A binder for this site on MarR, the multiple antibiotic resistance protein from Eubacteriales, faces a mixed chemical problem. The target's helices and strands present nonpolar side chains among charged ones, and its loops expose polar backbone. Burying nonpolar surface is generally favorable, but a polar group that loses its water needs a new partner.

Target: MNDFDNSLGYLLNIAAAINKNALFSVLAPYEITPEQFTLLTKIYTSSNGKTQRQLANETYKDEANTTRILKKLELKGYVEKLPGTKDKRNNFVFITEKGMGLIKILKPLVTDYRKSILKNLSEEEIKNMKAILKKLIEN

Starting design, a 76-residue helical minibinder: DEEDKSLKRAIKAAKRAIKVFKDSDDDDIEIAVFYMLQRLSYVKIVIKDYPKNKELVKELKDLKEELLEKIEKVEQ

Computed backbone of the complex, before any changes:
Amino acid sequence: MNDFDNSLGYLLNIAAAINKNALFSVLAPYEITPEQFTLLTKIYTSSNGKTQRQLANETYKDEANTTRILKKLELKGYVEKLPGTKDKRNNFVFITEKGMGLIKILKPLVTDYRKSILKNLSEEEIKNMKAILKKLIEN
Amino acid sequence: DEEDKSLKRAIKAAKRAIKVFKDSDDDDIEIAVFYMLQRLSYVKIVIKDYPKNKELVKELKDLKEELLEKIEKVEQ
């Protein structure tokens, strides 16, 4: 492995691509991309709801891409937008009944698949990797 | 008016959330609770910001309390 192939930036990019490509096979029968599933999960797990702006900020601040993905989820009926109010003007994004149904099906499938791609790592290695990655994300 | 429309929208959302919870089985209960929590948070915002139509506000407050009761029952 040359020095470029062992750089932290390169390794992070390749690991992310491997994880994303692996997820494609699980999601493809349901016509959902990894990006759509990731955004849907963020929406689903938000007990207070999130605005469209908040979702864009959480997806590495790619507002145009987030808006495009959100529109596709809305057209598929998995999420809905509820208008903001006088004091909270941005629209809120919530999961629908149809989106709940999809999450019920996909959540265990994705969980099992993610376990399989981590099978060569110990529980301690996974714990340490999560801690390191969280530091990089918060930076 | 826009305030009445917002109150009616929140009422519809709250009613749907309660129905979703009632129709859920034990395997779906966690997902149904998230669905209700999202609508509860929206309901609270609408009640705070749009207090003028007392009849609609009262209906929405009653639905808010029903959502809280159902969520609290699950969390026990």

All structures and binding effects described here are computed predictions, not measurements. Each mutant is made from the parent, the best design so far, and its replacements carry forward only if it becomes the new parent.

## Mutant 1: E30K/Y42L

The binder is altered by E30K/Y42L, and its predicted grip on the target loosens. In helix 2, Y42 lies against target L82, F92 and F94 and hydrogen-bonds to the P83 backbone; leucine keeps only L82 and F94. Position 30 also gives up its glancing contact with target Y44 and K107, so either replacement may be responsible.

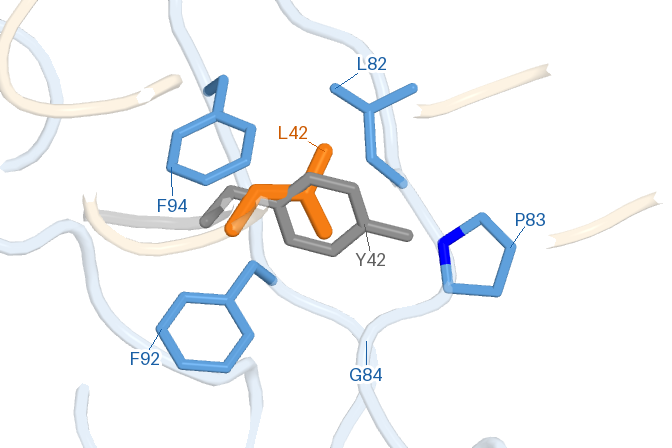
Y42L near target L82, P83, F92 and F94, with the old side chain gray, the new one orange and target residues blue. Only one of the repeated predictions is pictured each time, with dashes for its possible hydrogen bonds; the text goes by what most predictions agree on, which may be fewer bonds.

## Mutant 2: Q38Y

Carrying Q38Y, the modelled complex appears far less stable than the parent's. Q38, midway along helix 2, hydrogen-bonds to the backbone of target I43, Y44, S46 and I95. The mutant cannot be placed reliably, but a bulky ring probably cannot reproduce the bonding of an amide, which both donates and accepts.

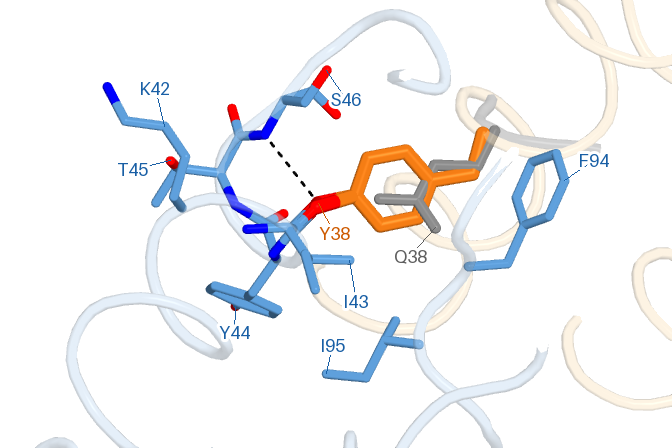
Q38Y among target I43, Y44, S46, F94 and I95.

## Mutant 3: D28E/S41N

With D28E/S41N, the binder is predicted to rank below the parent. On helix 2, D28 forms a salt bridge with target K104, and S41 hydrogen-bonds to the target's N48 backbone. Longer side chains may misalign these pairings, though no dependable model of the complex shows whether either does.

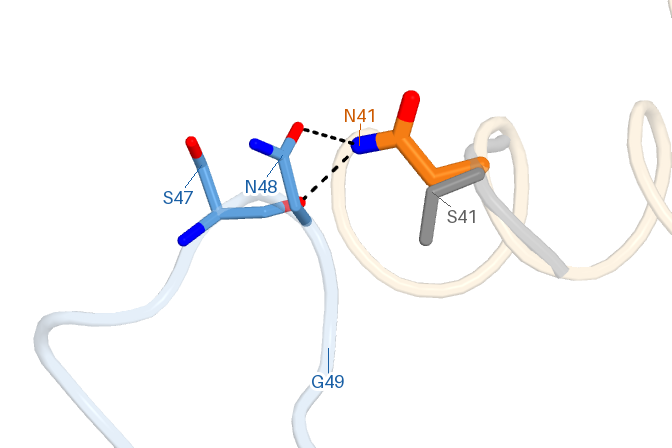
S41N beside target S47, N48 and G49.

## Mutant 4: R9Q

For R9Q, we expect binding on par with the parent's. This helix 1 arginine rests against target L82 and P83, whereas glutamine reaches only P83. Neither the charge nor the extra reach seems important.

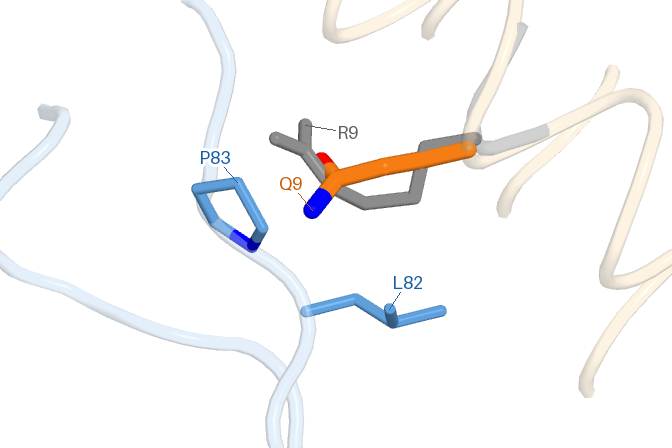
R9Q next to target L82 and P83.

## Mutant 5: E30M/L37I

The binding prediction for E30M/L37I is a loss. Methionine abandons the faint contacts of E30, while isoleucine still touches target S47. However, binder Q38 loses its backbone hydrogen bond and packing with S47. Branching near the backbone at 37 may disturb this neighbor, although E30M could also contribute.

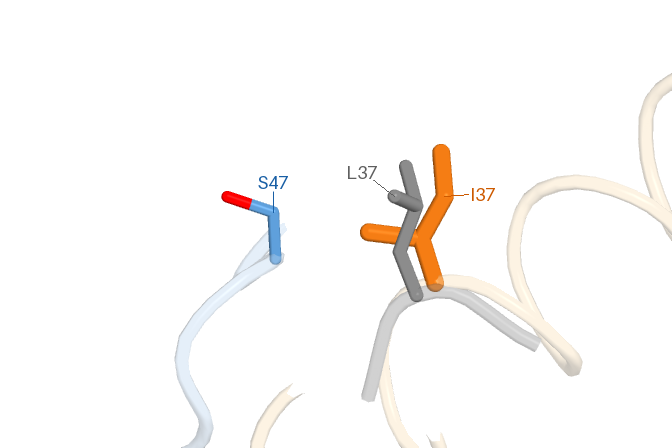
L37I beside target S47.

## Mutant 6: Y35N

The replacement Y35N greatly loosens the binder's predicted hold. From helix 2, Y35 covers target I95, T96, E97 and M100. The mutant's placement is uncertain, but a small polar amide presumably cannot cover the same surface as the ring.

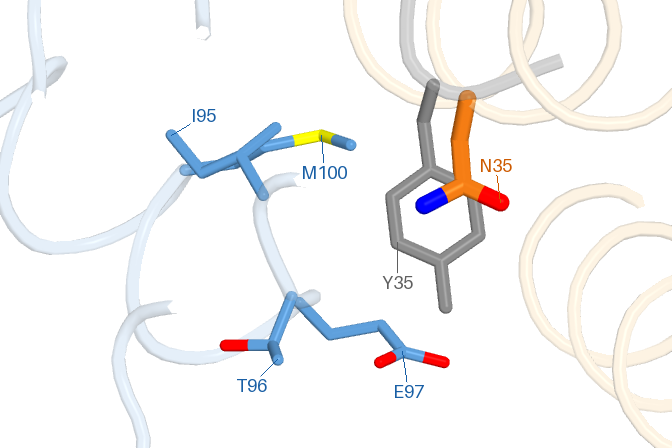
Y35N facing target I95, T96, E97 and M100.

## Mutant 7: I31E/R39W

Carrying I31E/R39W, the computed complex appears less stable than the parent's. In helix 2, I31 contacts target Y44, M100 and K104; glutamate retains only Y44. Tryptophan at 39 lies against target E80, L82 and F94 but forfeits arginine's salt bridge to E80 and hydrogen bond to the I95 backbone. Both changes are plausibly costly.

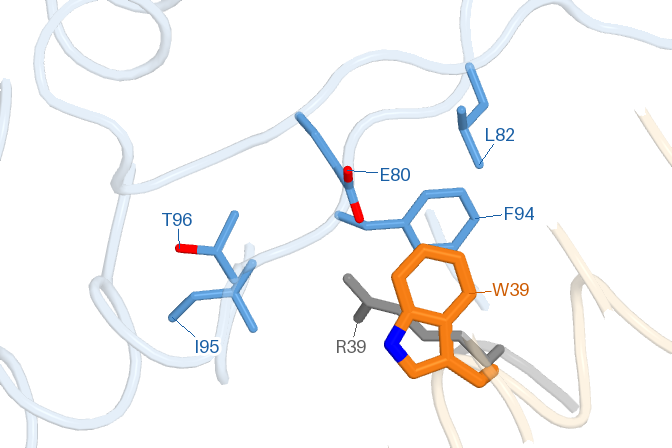
R39W near target E80, L82, F94 and I95.

## Mutant 8: I31W/D49T

With I31W/D49T, the binder is expected to rank below the parent. Tryptophan adds contacts with target I103 and K107, yet binder V20 parts from target E97 and M100. At the end of helix 2, threonine loses the hydrogen bond that D49 makes to target T85. These losses may outweigh the added packing, but the replacements cannot be judged separately.

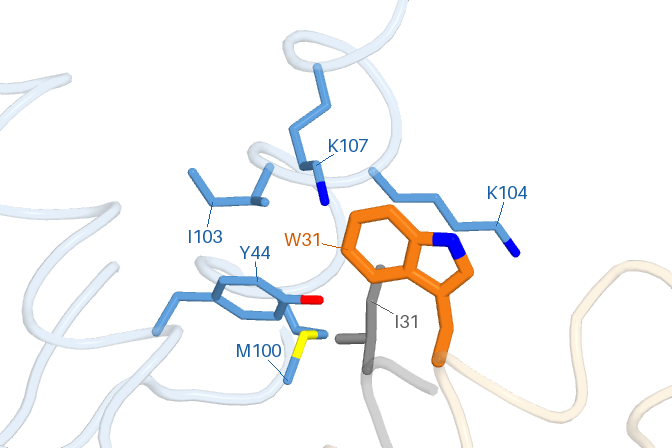
I31W among target Y44, M100, I103, K104 and K107.

## Mutant 9: I31Y

For I31Y, we expect stronger binding than the parent's, and this mutant becomes the parent. Tyrosine keeps target Y44 and K104 but leaves M100, and binder V20 and Y35 also shed some packing. The contacts do not explain the gain.

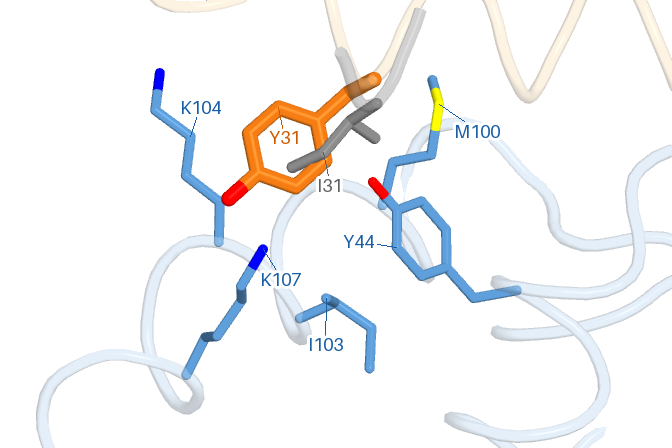
I31Y near target Y44, M100 and K104.

## Mutant 10: D49E

The binding prediction for D49E is a large loss. In the parent, D49 hydrogen-bonds to target T85, makes a backbone hydrogen bond with K86 and touches D87. Glutamate merely rests on T85. Since the charge is unchanged, the extra methylene probably spoils the fit to this loop.

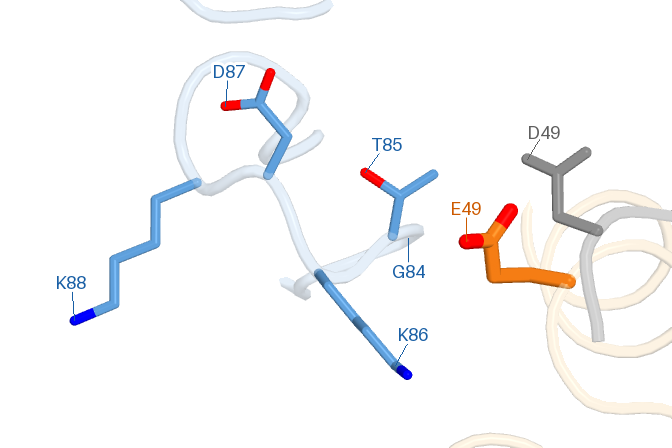
D49E beside target T85, K86 and D87.

## Mutant 11: A13V/Y31L

The binder is altered by A13V/Y31L, and its predicted grip tightens, making this the new parent. In helix 1, valine settles against target L82, which alanine only grazes. Leucine keeps target Y44 and K104 and adds M100 and I103. Better nonpolar packing at either site could account for the gain.

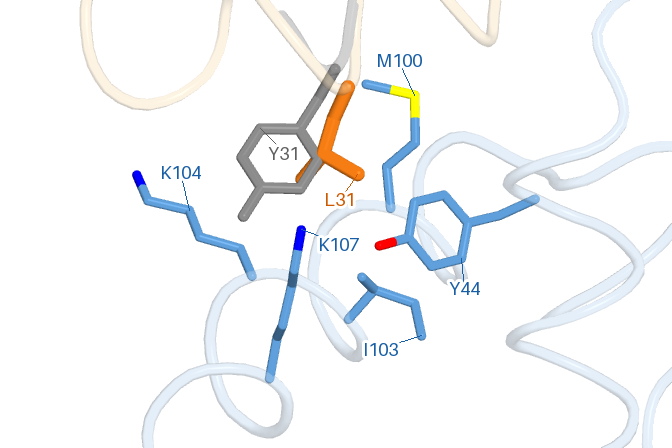
Y31L among target Y44, M100, I103 and K104.

## Mutant 12: L37K

Carrying L37K, the modelled complex appears about as stable as the parent's. Lysine touches target S47 as leucine does, perhaps using its hydrocarbon stem while its charge stays in water. The parent keeps L37.

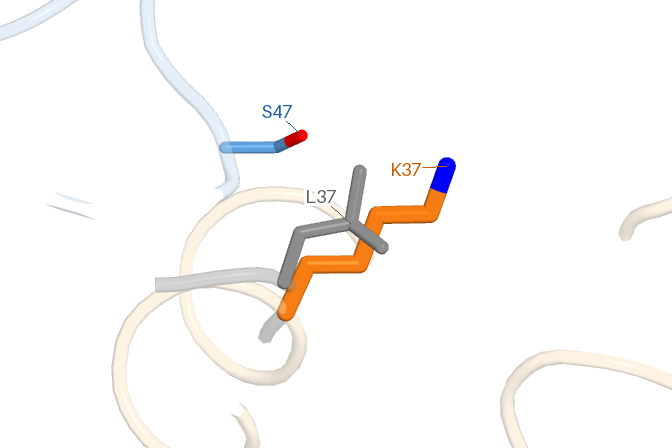
L37K next to target S47.

## Mutant 13: V33L/I45M

With V33L/I45M, both in helix 2, the binder is predicted to rank above the parent and replaces it. Position 33 has no lasting target contact before or after. Methionine keeps target T85 and F92 and trades K88 for G84. Binder E2 gains a salt bridge to target K88, and binder Y50 a hydrogen bond to the target's T85 backbone. Flexible methionine may suit this loop better, though V33L could help indirectly.

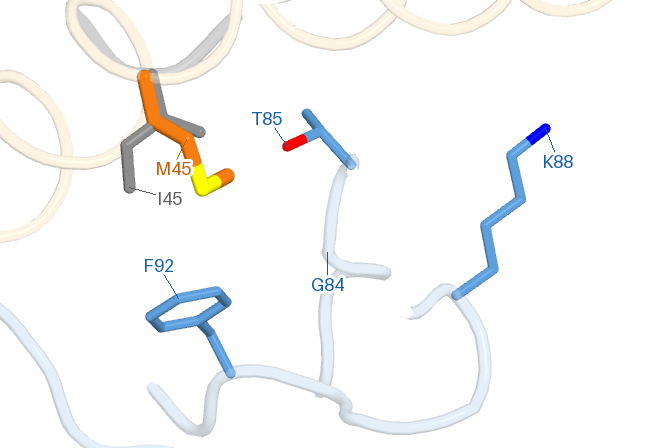
I45M near target G84, T85, K88 and F92.

## Mutant 14: F34V

For F34V, we expect binding similar to the parent's. This helix 2 ring contacts target Y44 and T45, while valine keeps only Y44. The ring seems dispensable, but without a gain the parent stands.

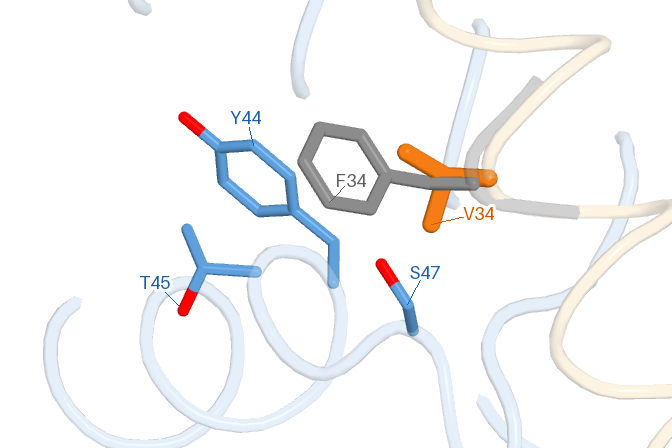
F34V beside target Y44, T45 and S47.

## Mutant 15: L37Q/Q38F

The computed outcome for L37Q/Q38F is a large loss of binding. Glutamine at 37 only brushes target S47. Phenylalanine still meets target F94 but makes none of the hydrogen bonds of Q38. Given the similar result for Q38Y, position 38 is the likelier cause.

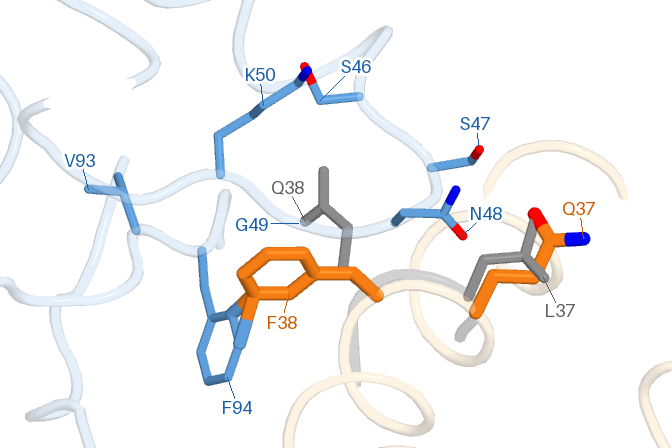
L37Q/Q38F near target S46, S47, N48 and F94.

## Mutant 16: K5E

The replacement K5E leaves the predicted grip about as it was. Neither side chain at this helix 1 position engages the target steadily, which probably explains why reversing the charge matters little.

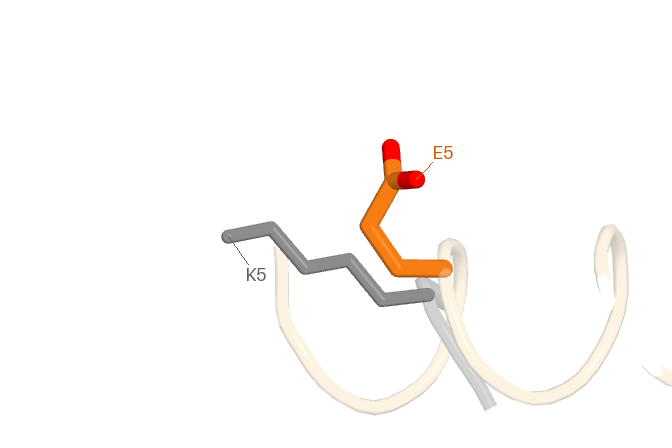
K5E, with no target residue close enough to show.

## Mutant 17: E65S

Carrying E65S, the computed complex appears roughly as stable as the parent's. Position 65 lies in helix 3, and neither glutamate nor serine makes a persistent target contact there.

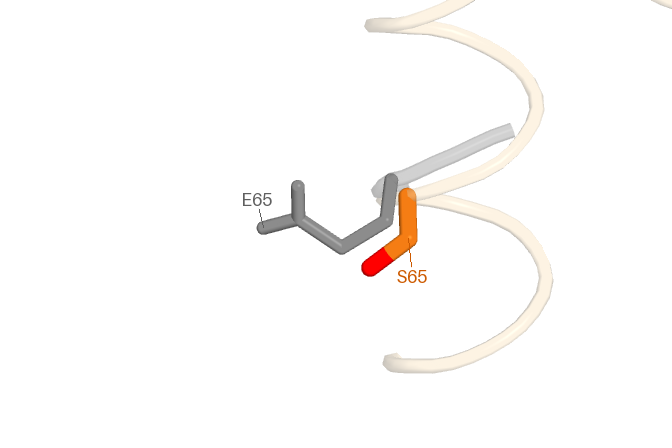
E65S, with no target residue near enough to draw.

## What the target asks of a binder

The best design is mutant 13, which differs from the start by A13V/I31L/V33L/I45M. It is predicted to bind far better than the starting design, and its interface is modelled with confidence.

Final design: DEEDKSLKRAIKVAKRAIKVFKDSDDDDIELALFYMLQRLSYVKMVIKDYPKNKELVKELKDLKEELLEKIEKVEQ

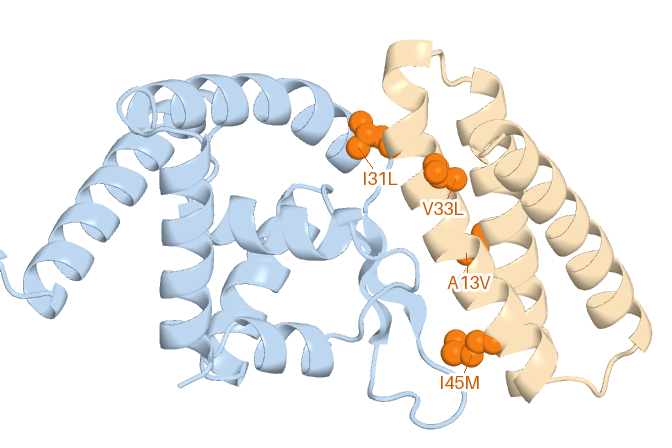
The final complex, with the target pale blue, the binder pale orange and side chains that differ from the start as orange spheres.

The predictions favor an interface carried by binder helix 2, with precisely sized polar groups: glutamine at 38 to bond with the target backbone, and aspartate at 49 to meet target T85. They also favor tyrosine at 35, spread over target T96, E97 and M100. Binder R39, S41, Y42 and D28 seem worth keeping for their salt bridges and hydrogen bonds, although each is changed only alongside another replacement.

Around these, the predictions favor nonpolar packing: leucine at 31 against target Y44, M100 and I103, methionine at 45 against target T85 and F92, and valine at 13. Each arrives in a double mutant, so its own share is uncertain; tyrosine at 31 improves on isoleucine by itself. Binder positions 5, 9, 34 and 65 tolerate the replacements tried, and 37 accepts lysine. The clearest changes to avoid are an aromatic ring at 38, a small polar residue at 35 and a longer acid at 49.